User: Which surface of the target, a DUF5619 domain-containing protein, does this antibody Fv cover?
Target sequence: MAIDFTQSEIDTIKKHIDGRWQKKDHGVHMGDIEVGGEEKPAAVWEDGYYTFVVLKIADGKYKNMFYFMRDKRFDTGTDEYTDLDECVDSIMKAQADFSLSKNTKGLKVEINKE
Starting design: VH: QVQLQESGAEVMKPGASVKISCKATGYTYDEYLDEWVKQRPGHGLEWIGEIIPELDEEYYNEKFKGKATFTADTSSNTAYMQLSSLTSEDSAVYYCARGQNVMEYWGQGTTLTVSS VL: DIELTQSPATLSVTPGDSVSLSCRASQSVFFFLHWYQQKSHESPRLLIKYALFRMSGIPSRFSGSGSGTDFTLSINSVETEDFGMYFCQQTNTELRTFGGGTKLEIK

This is the structural model for those sequences.
Amino acid sequence: MAIDFTQSEIDTIKKHIDGRWQKKDHGVHMGDIEVGGEEKPAAVWEDGYYTFVVLKIADGKYKNMFYFMRDKRFDTGTDEYTDLDECVDSIMKAQADFSLSKNTKGLKVEINKE
Amino acid sequence: QVQLQESGAEVMKPGASVKISCKATGYTYDEYLDEWVKQRPGHGLEWIGEIIPELDEEYYNEKFKGKATFTADTSSNTAYMQLSSLTSEDSAVYYCARGQNVMEYWGQGTTLTVSS
Amino acid sequence: DIELTQSPATLSVTPGDSVSLSCRASQSVFFFLHWYQQKSHESPRLLIKYALFRMSGIPSRFSGSGSGTDFTLSINSVETEDFGMYFCQQTNTELRTFGGGTKLEIK
């Protein structure tokens, strides 16, 4: 059976986004994307040059990344999260640190080739 | 209301250079890209490259390196593209476009005709 | 370089028909595919960003789908104002590339 984000999970993601930007209705787009030949649920949102993605790779398992406008993909170096709050919080903090200092320390940096 | 206004049509001789301007009005973000696109009849849209004024960075399609040069004047909110050593292959409509990640706003296009 | 192949090259339809336009990438571009409309003698107009997200002011009859290499722009119940060229663009790589376009014309 296909997995999907529950409403509770969507609300969790939105809570982090709303808390950071102090905006109600900051857009979170939901869709399925192909990873490794399989469709996975994704939550996608944007801020300035940045695009954030949180993937649900299995029930209770999550992956995060952000993109910087020039096809540079970053993640926190953690391949799998089991706590969605931690998953969202860590990628948003990683992006904020990147933005302030352009410092990639603690980030896994890849050029998109897939 | 955001508008991108390009400079007017140009008729040029082979070997000359031309500078096309793109003035933005109504755009209030400091983080943006100014993109340049070429369109010839029958050839669709071709990305030339972009300039990112905040980062002072320029990126060019390899095909246009040495042909196109981008500059920007943030005080006048104007981007420029210079095309050098013009040939008949440079005859086209040239668009500027602006956005933070995608080409959200487009200029009206500048028609360049290169003829002997 | 990523090549984007749009098909068909031309669609001839009657207003009211529903259509699908295809864009296929030579390698994965993830979500980073965007759709533009260009009417005769006009500049391109961004319709859909990141494969799925319709821009503000774009009619709900336009929708996008797909990820990776296979993308579709759908227009439900084509209106006379929809005729023109449609281009896909990828931004997943440093070299941004456009597809060759699909012409939507009146039958």

Advisor: It covers several strands and their adjoining loops. Numbering each chain sequentially, VL lies over the target's Ile33, Val44, Glu46 and Tyr67, while VH meets the loop residues Tyr49, Met69 and Arg70. All structures and changes in binding here come from computation, not experiment.

User: With that design as the incumbent, what do VH Y32S and VL N92S do?

Advisor: Predicted binding is about the same, so the incumbent stays. VH Ser32 makes a backbone hydrogen bond to the target's Tyr49, which tyrosine only grazed. VL Ser92 gives up asparagine's hydrogen bond to target Asn112. Either both changes matter little or they cancel.

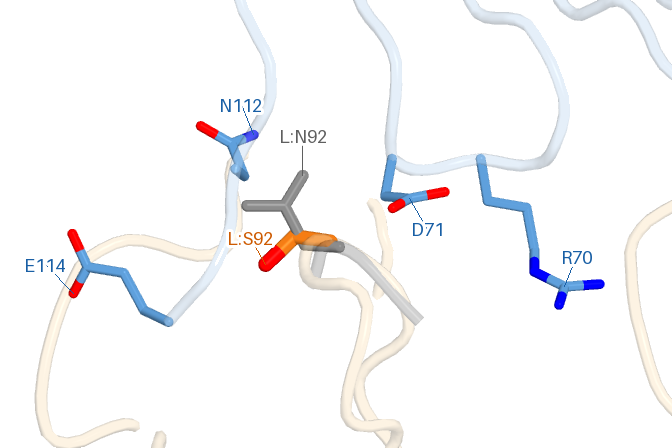
VL N92S near Arg70, Asp71 and Asn112, with the old side chain gray, the new one orange and target residues blue. These views use one predicted model apiece and draw its polar contacts as dashes; the discussion ignores those that don't recur across predictions.

User: What about VH L33M with VL F31H?

Advisor: This mutant is predicted to bind worse. VH Met33 keeps the target's Met69 but loses Tyr49. VL His31 still meets target Ile33 but trades Val44 for Tyr67. A polar ring may suit that greasy patch poorly, though either edit could be responsible.

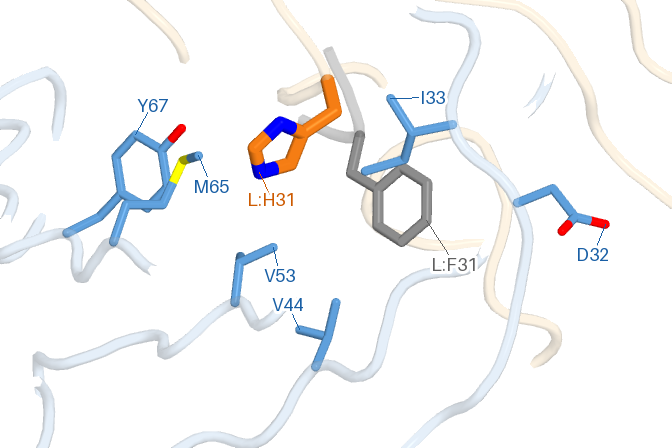
VL F31H among the target's Ile33, Val44 and Tyr67.

User: And exchanging neighbours, with VL K49Y and Y50K?

Advisor: The prediction hardly moves. The salt bridge to the target's Glu46 passes from VL position 49 to Lys50, which rests against target Thr51 but lacks tyrosine's hydrogen bond to it. The new VL Tyr49 hydrogen-bonds to target His29. Glu46 seems able to take its positive partner from either position.

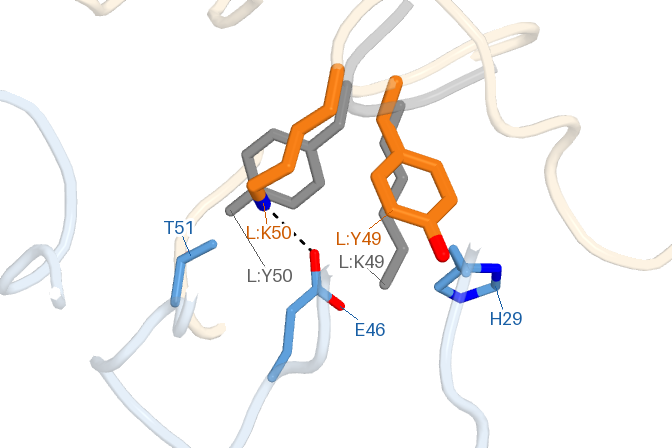
VL K49Y and Y50K beside the target's His29, Glu46 and Thr51.

User: How does VL F32E with F53L fare?

Advisor: It is predicted to bind worse. VL Glu32 stays against the target's Tyr67 and adds a salt bridge to Arg73, while VL Leu53 keeps target His29 and Val44 and adds Glu46. But the pose shifts: VH Ile52 leaves target Tyr49 and Met69, and VH Asn101 loses its bond to the Gly48 backbone. Those losses may outweigh the new contacts.

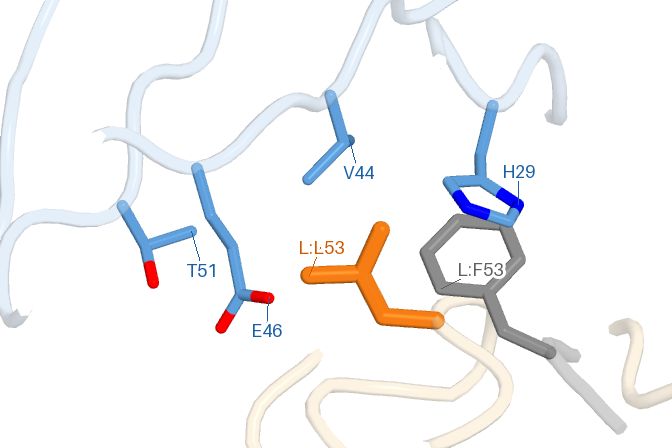
VL F53L with the target's His29, Val44 and Glu46.

User: Suppose the edits are VH L55E and VL F32Y.

Advisor: That pair is predicted to bind far worse. VH Leu55 lightly touched the target's Phe68 and Lys102, and VL Phe32 lay against Tyr67. The mutant cannot be placed reliably, so its contacts offer no explanation.

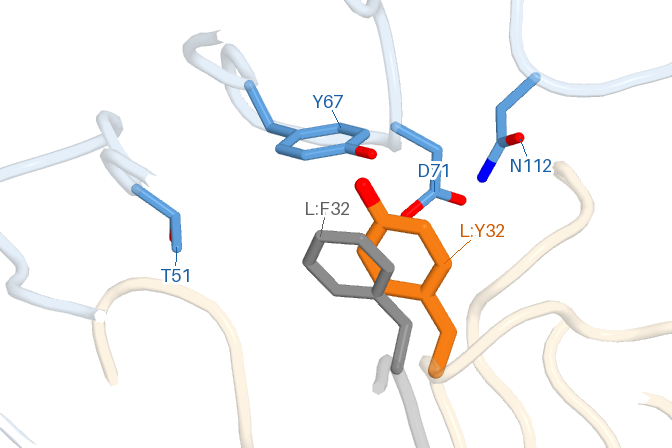
VL F32Y with the target's Thr51, Tyr67, Asp71 and Asn112.

User: What if VL N92S is paired with VL E94Y?

Advisor: Binding is predicted to stay level. Ser92 again drops the hydrogen bond to the target's Asn112, while Tyr94 leans on target Arg70, where glutamate only brushed Asp71. A second neutral result with serine suggests that the Asn112 bond is dispensable.

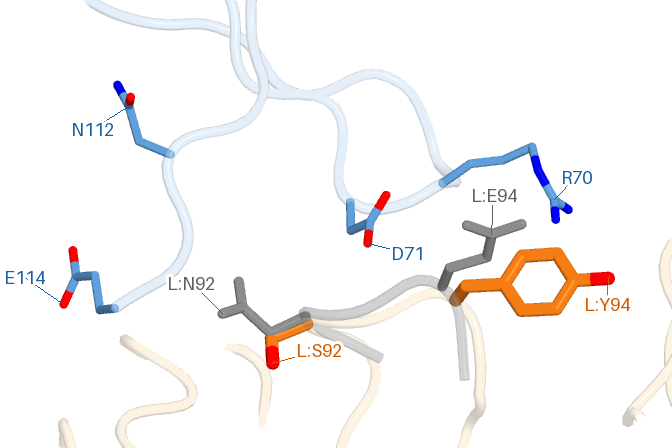
VL E94Y and N92S near the target's Arg70, Asp71 and Asn112.

User: What happens with VH L33V and E54L?

Advisor: No real change is predicted. The shorter VH Val33 holds the target's Tyr49 but no longer reaches Met69, and VH Leu54 cannot make glutamate's hydrogen bond to Tyr49. Neither lost contact appears essential.

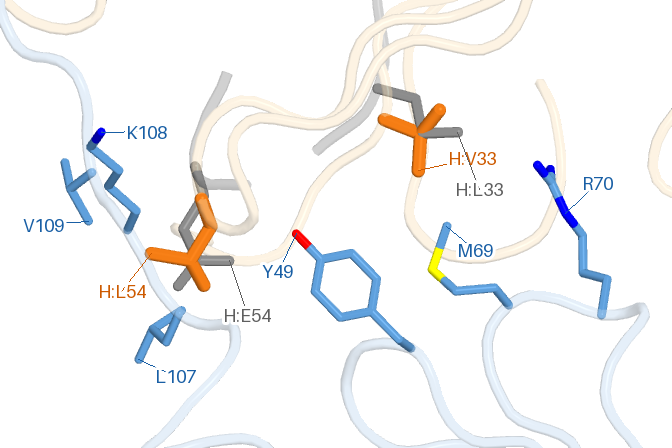
VH L33V and E54L by the target's Tyr49 and Met69.

User: How about VL F32Y together with VL T93L?

Advisor: The mutant is predicted to bind worse. Tyr32 leaves the target's Tyr67 and hydrogen-bonds to Thr51, while VL Tyr50 loses its own bond to Thr51 and VL Ser67 its bond to the target's Glu34 backbone. Leu93, like threonine, makes only glancing contact. The added hydroxyl may compete for a partner already in use.

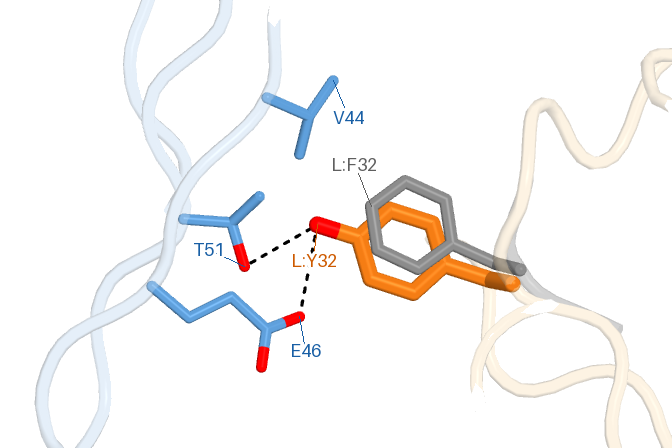
VL F32Y near the target's Glu46 and Thr51, with the old binder laid onto the new pose.

User: And VH Y32V plus VL F30Y?

Advisor: These are predicted to bind worse than the incumbent. VL Phe30 nestled among the target's Ile33, Met65 and Tyr67, whereas tyrosine leaves them to hydrogen-bond with Arg73. VH Val32 gains a backbone bond to target Tyr49, but VH Asn101 loses its bond to Gly48. Vacating the hydrophobic patch is a plausible cost, though it is not isolated.

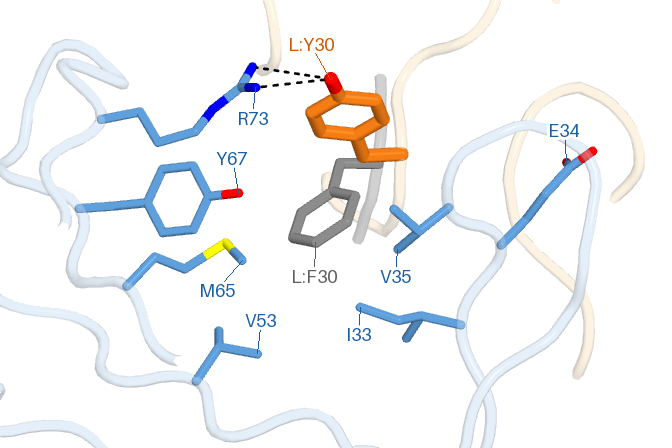
VL F30Y with the target's Ile33, Met65, Tyr67 and Arg73.

User: What comes of VH Y32F and Y59F?

Advisor: Predicted binding is essentially unchanged. Each edit removes a hydroxyl that the interface apparently does not use: VH position 32 still just skims the target's Tyr49, and position 59 has no lasting target contact with either ring.

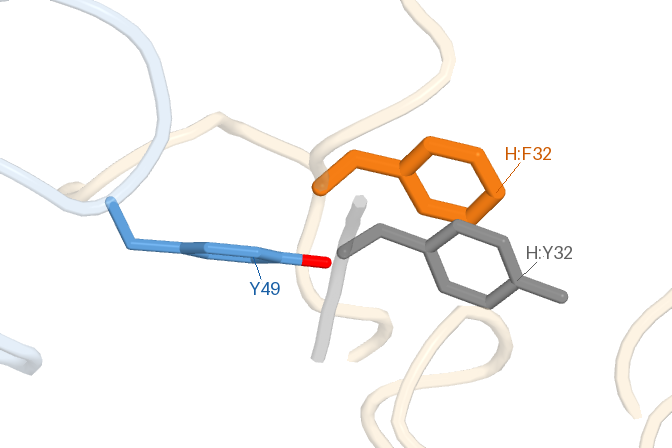
VH Y32F next to the target's Tyr49.

User: Where do VH Y59D and VL F53T lead?

Advisor: They give a mutant predicted to bind far worse, with no dependable pose. VL Phe53 covered the target's His29 and Val44, which a small polar threonine would probably do poorly. VH Tyr59 had no stable target contact, but an effect of aspartate there cannot be excluded.

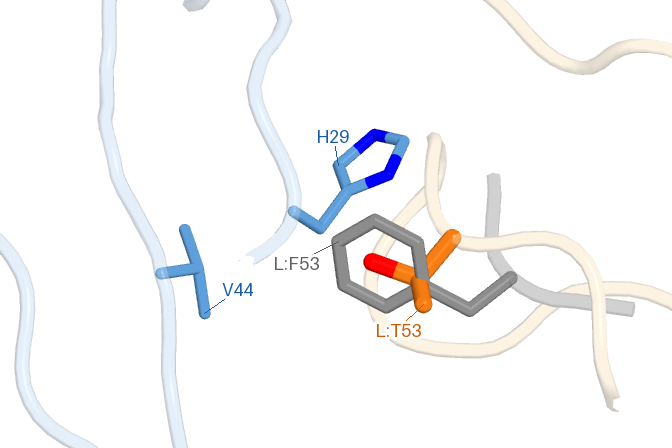
VL F53T with the target's His29 and Val44.

User: What about VH I52D with VL F53Y?

Advisor: This too is predicted to bind far worse, and its placement is uncertain. Aspartate puts a charge where VH Ile52 lay against the target's Tyr49 and Met69, and tyrosine adds a hydroxyl to the VL ring covering His29 and Val44. Either could disturb a nonpolar contact.

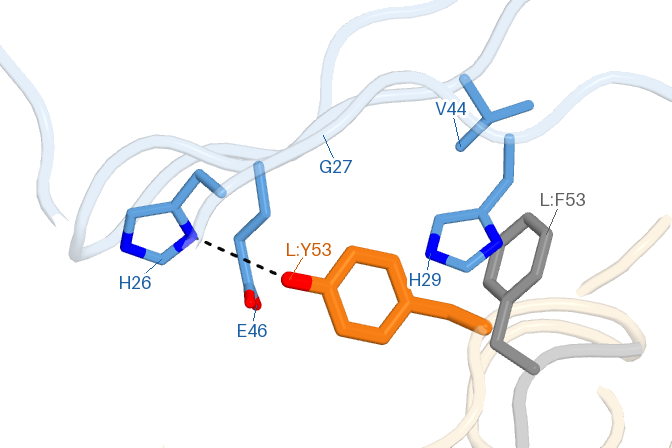
VL F53Y near the target's His29, Val44 and Glu46.

User: How do VH E54K and VL F31I compare?

Advisor: The pair is predicted to bind better and becomes the incumbent. VL Ile31 meets the target's Ile33 and Val44, as phenylalanine did, while VH Lys54 gives up the hydrogen bond to target Tyr49 and scarcely reaches it. These contacts do not explain the gain. A branched hydrophobe may fit more snugly, or the charge reversal may help.

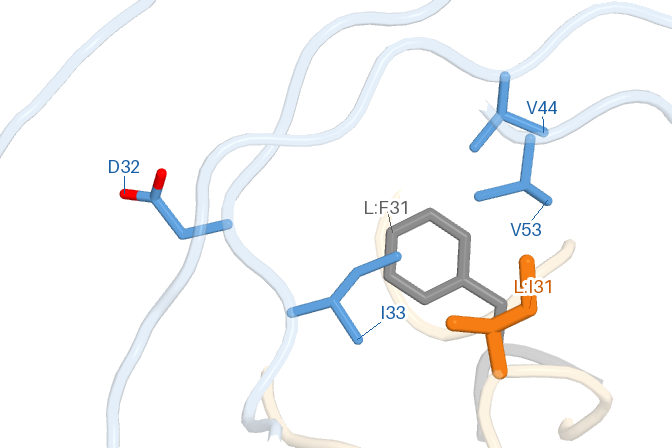
VL F31I against the target's Ile33 and Val44.

User: On that incumbent, what do VH L55F and VL N92D do?

Advisor: They leave predicted binding much as it is and are not kept. VH Leu55 now lies against the target's Tyr49 and Phe68, and phenylalanine extends this to Met69. VL Asp92 loses a backbone hydrogen bond to target Asn112 and only grazes Asp71. The wider hydrophobic contact brings no net benefit in this pairing.

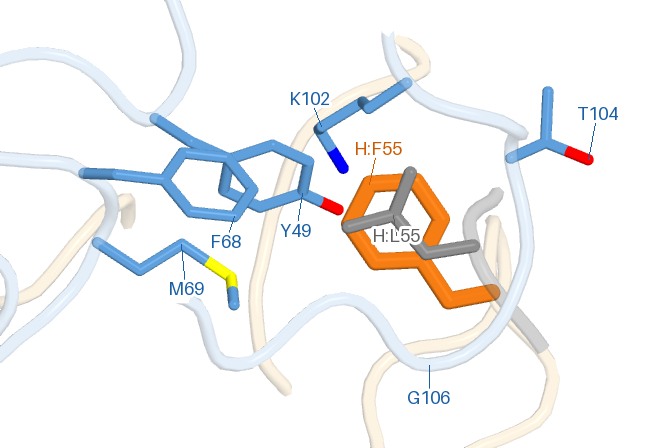
VH L55F beside the target's Tyr49, Phe68 and Met69.

User: And VH N101Q with VL T91D?

Advisor: This mutant is predicted to bind far better and takes over as incumbent. VL Thr91 merely rested against the target's Arg70, whereas Asp91 also forms a salt bridge with it, as VH Glu50 loses its own. VH Gln101 keeps asparagine's backbone-mediated bonds to target Gly48 and Arg70, trades a hydrogen bond to Glu46 for close contact, and gains hydrogen bonds to Arg70 and the target's Tyr50 backbone. VL Asn92 also bonds to the Arg70 backbone. Enclosing this arginine in complementary groups probably helps, but neither edit can be credited alone.

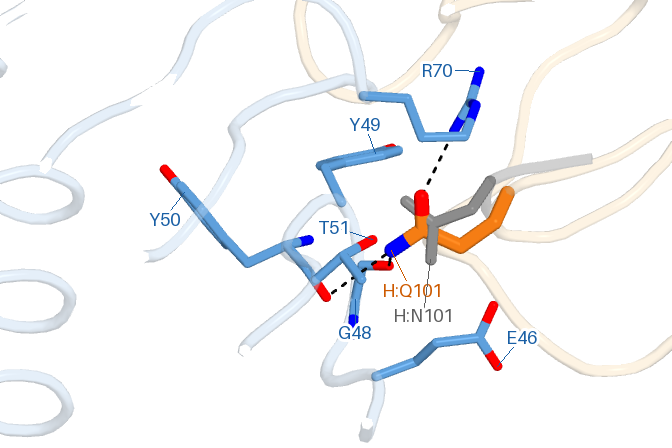
VH N101Q among the target's Glu46, Gly48, Tyr50 and Arg70.

User: What follows from adding VL L95I and R96F?

Advisor: The result is predicted to bind worse, so the incumbent stands. VL Arg96 sat near the like-charged target Arg70, but it also bonded to the Met69 backbone and formed a salt bridge with Asp71. Phenylalanine loses both and simply lies against Arg70. VH Gln101 also loses a hydrogen bond to Arg70, although VH Glu50 regains its salt bridge. Position 95 has no steady contact either way, so the lost polar bonds are the likelier cause.

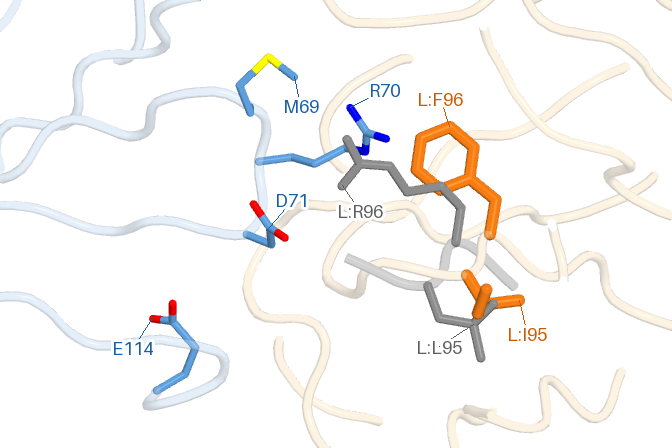
VL R96F and L95I near the target's Met69, Arg70 and Asp71.

User: Which design is best overall?

Advisor: It is the one carrying VH E54K and N101Q with VL F31I and T91D. It is predicted to bind far better than the start, and its interface is modelled with confidence.
Final design: VH: QVQLQESGAEVMKPGASVKISCKATGYTYDEYLDEWVKQRPGHGLEWIGEIIPKLDEEYYNEKFKGKATFTADTSSNTAYMQLSSLTSEDSAVYYCARGQQVMEYWGQGTTLTVSS VL: DIELTQSPATLSVTPGDSVSLSCRASQSVFIFLHWYQQKSHESPRLLIKYALFRMSGIPSRFSGSGSGTDFTLSINSVETEDFGMYFCQQDNTELRTFGGGTKLEIK

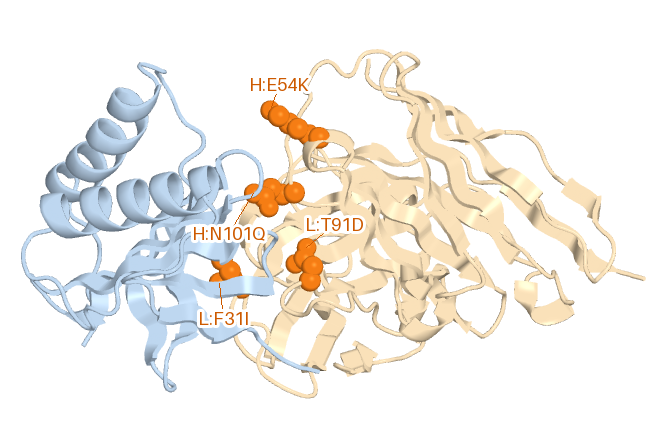
The whole final complex, with the target pale blue, the binder pale orange and side chains that differ from the start as orange spheres.

User: So what does this target want from a binder?

Advisor: The predictions favor nonpolar cover on the strands and polar partners around the target's Arg70, though paired edits make each single preference an inference.

On the strands, that means VL Phe30 against the target's Ile33, Met65 and Tyr67, VL Ile31 against Ile33 and Val44, VL Phe32 against Tyr67, and VL Phe53 over His29 and Val44. Every mutant replacing the phenylalanine at 30, 32 or 53 fares worse, even with tyrosine. Target Glu46 is served by a lysine at VL 49 or 50.

In the loops, the predictions favor hydrophobic VH residues at 33, 52 and 55 around the target's Tyr49, VH Gln101 bonding to the nearby backbone and Arg70, VL Asp91 pairing with Arg70, and VL Arg96 reaching Met69 and Asp71. VH 32 and VL 92 appear tolerant. Avoid putting charges or hydroxyls into the nonpolar contacts, or removing a like charge without considering the bonds it makes.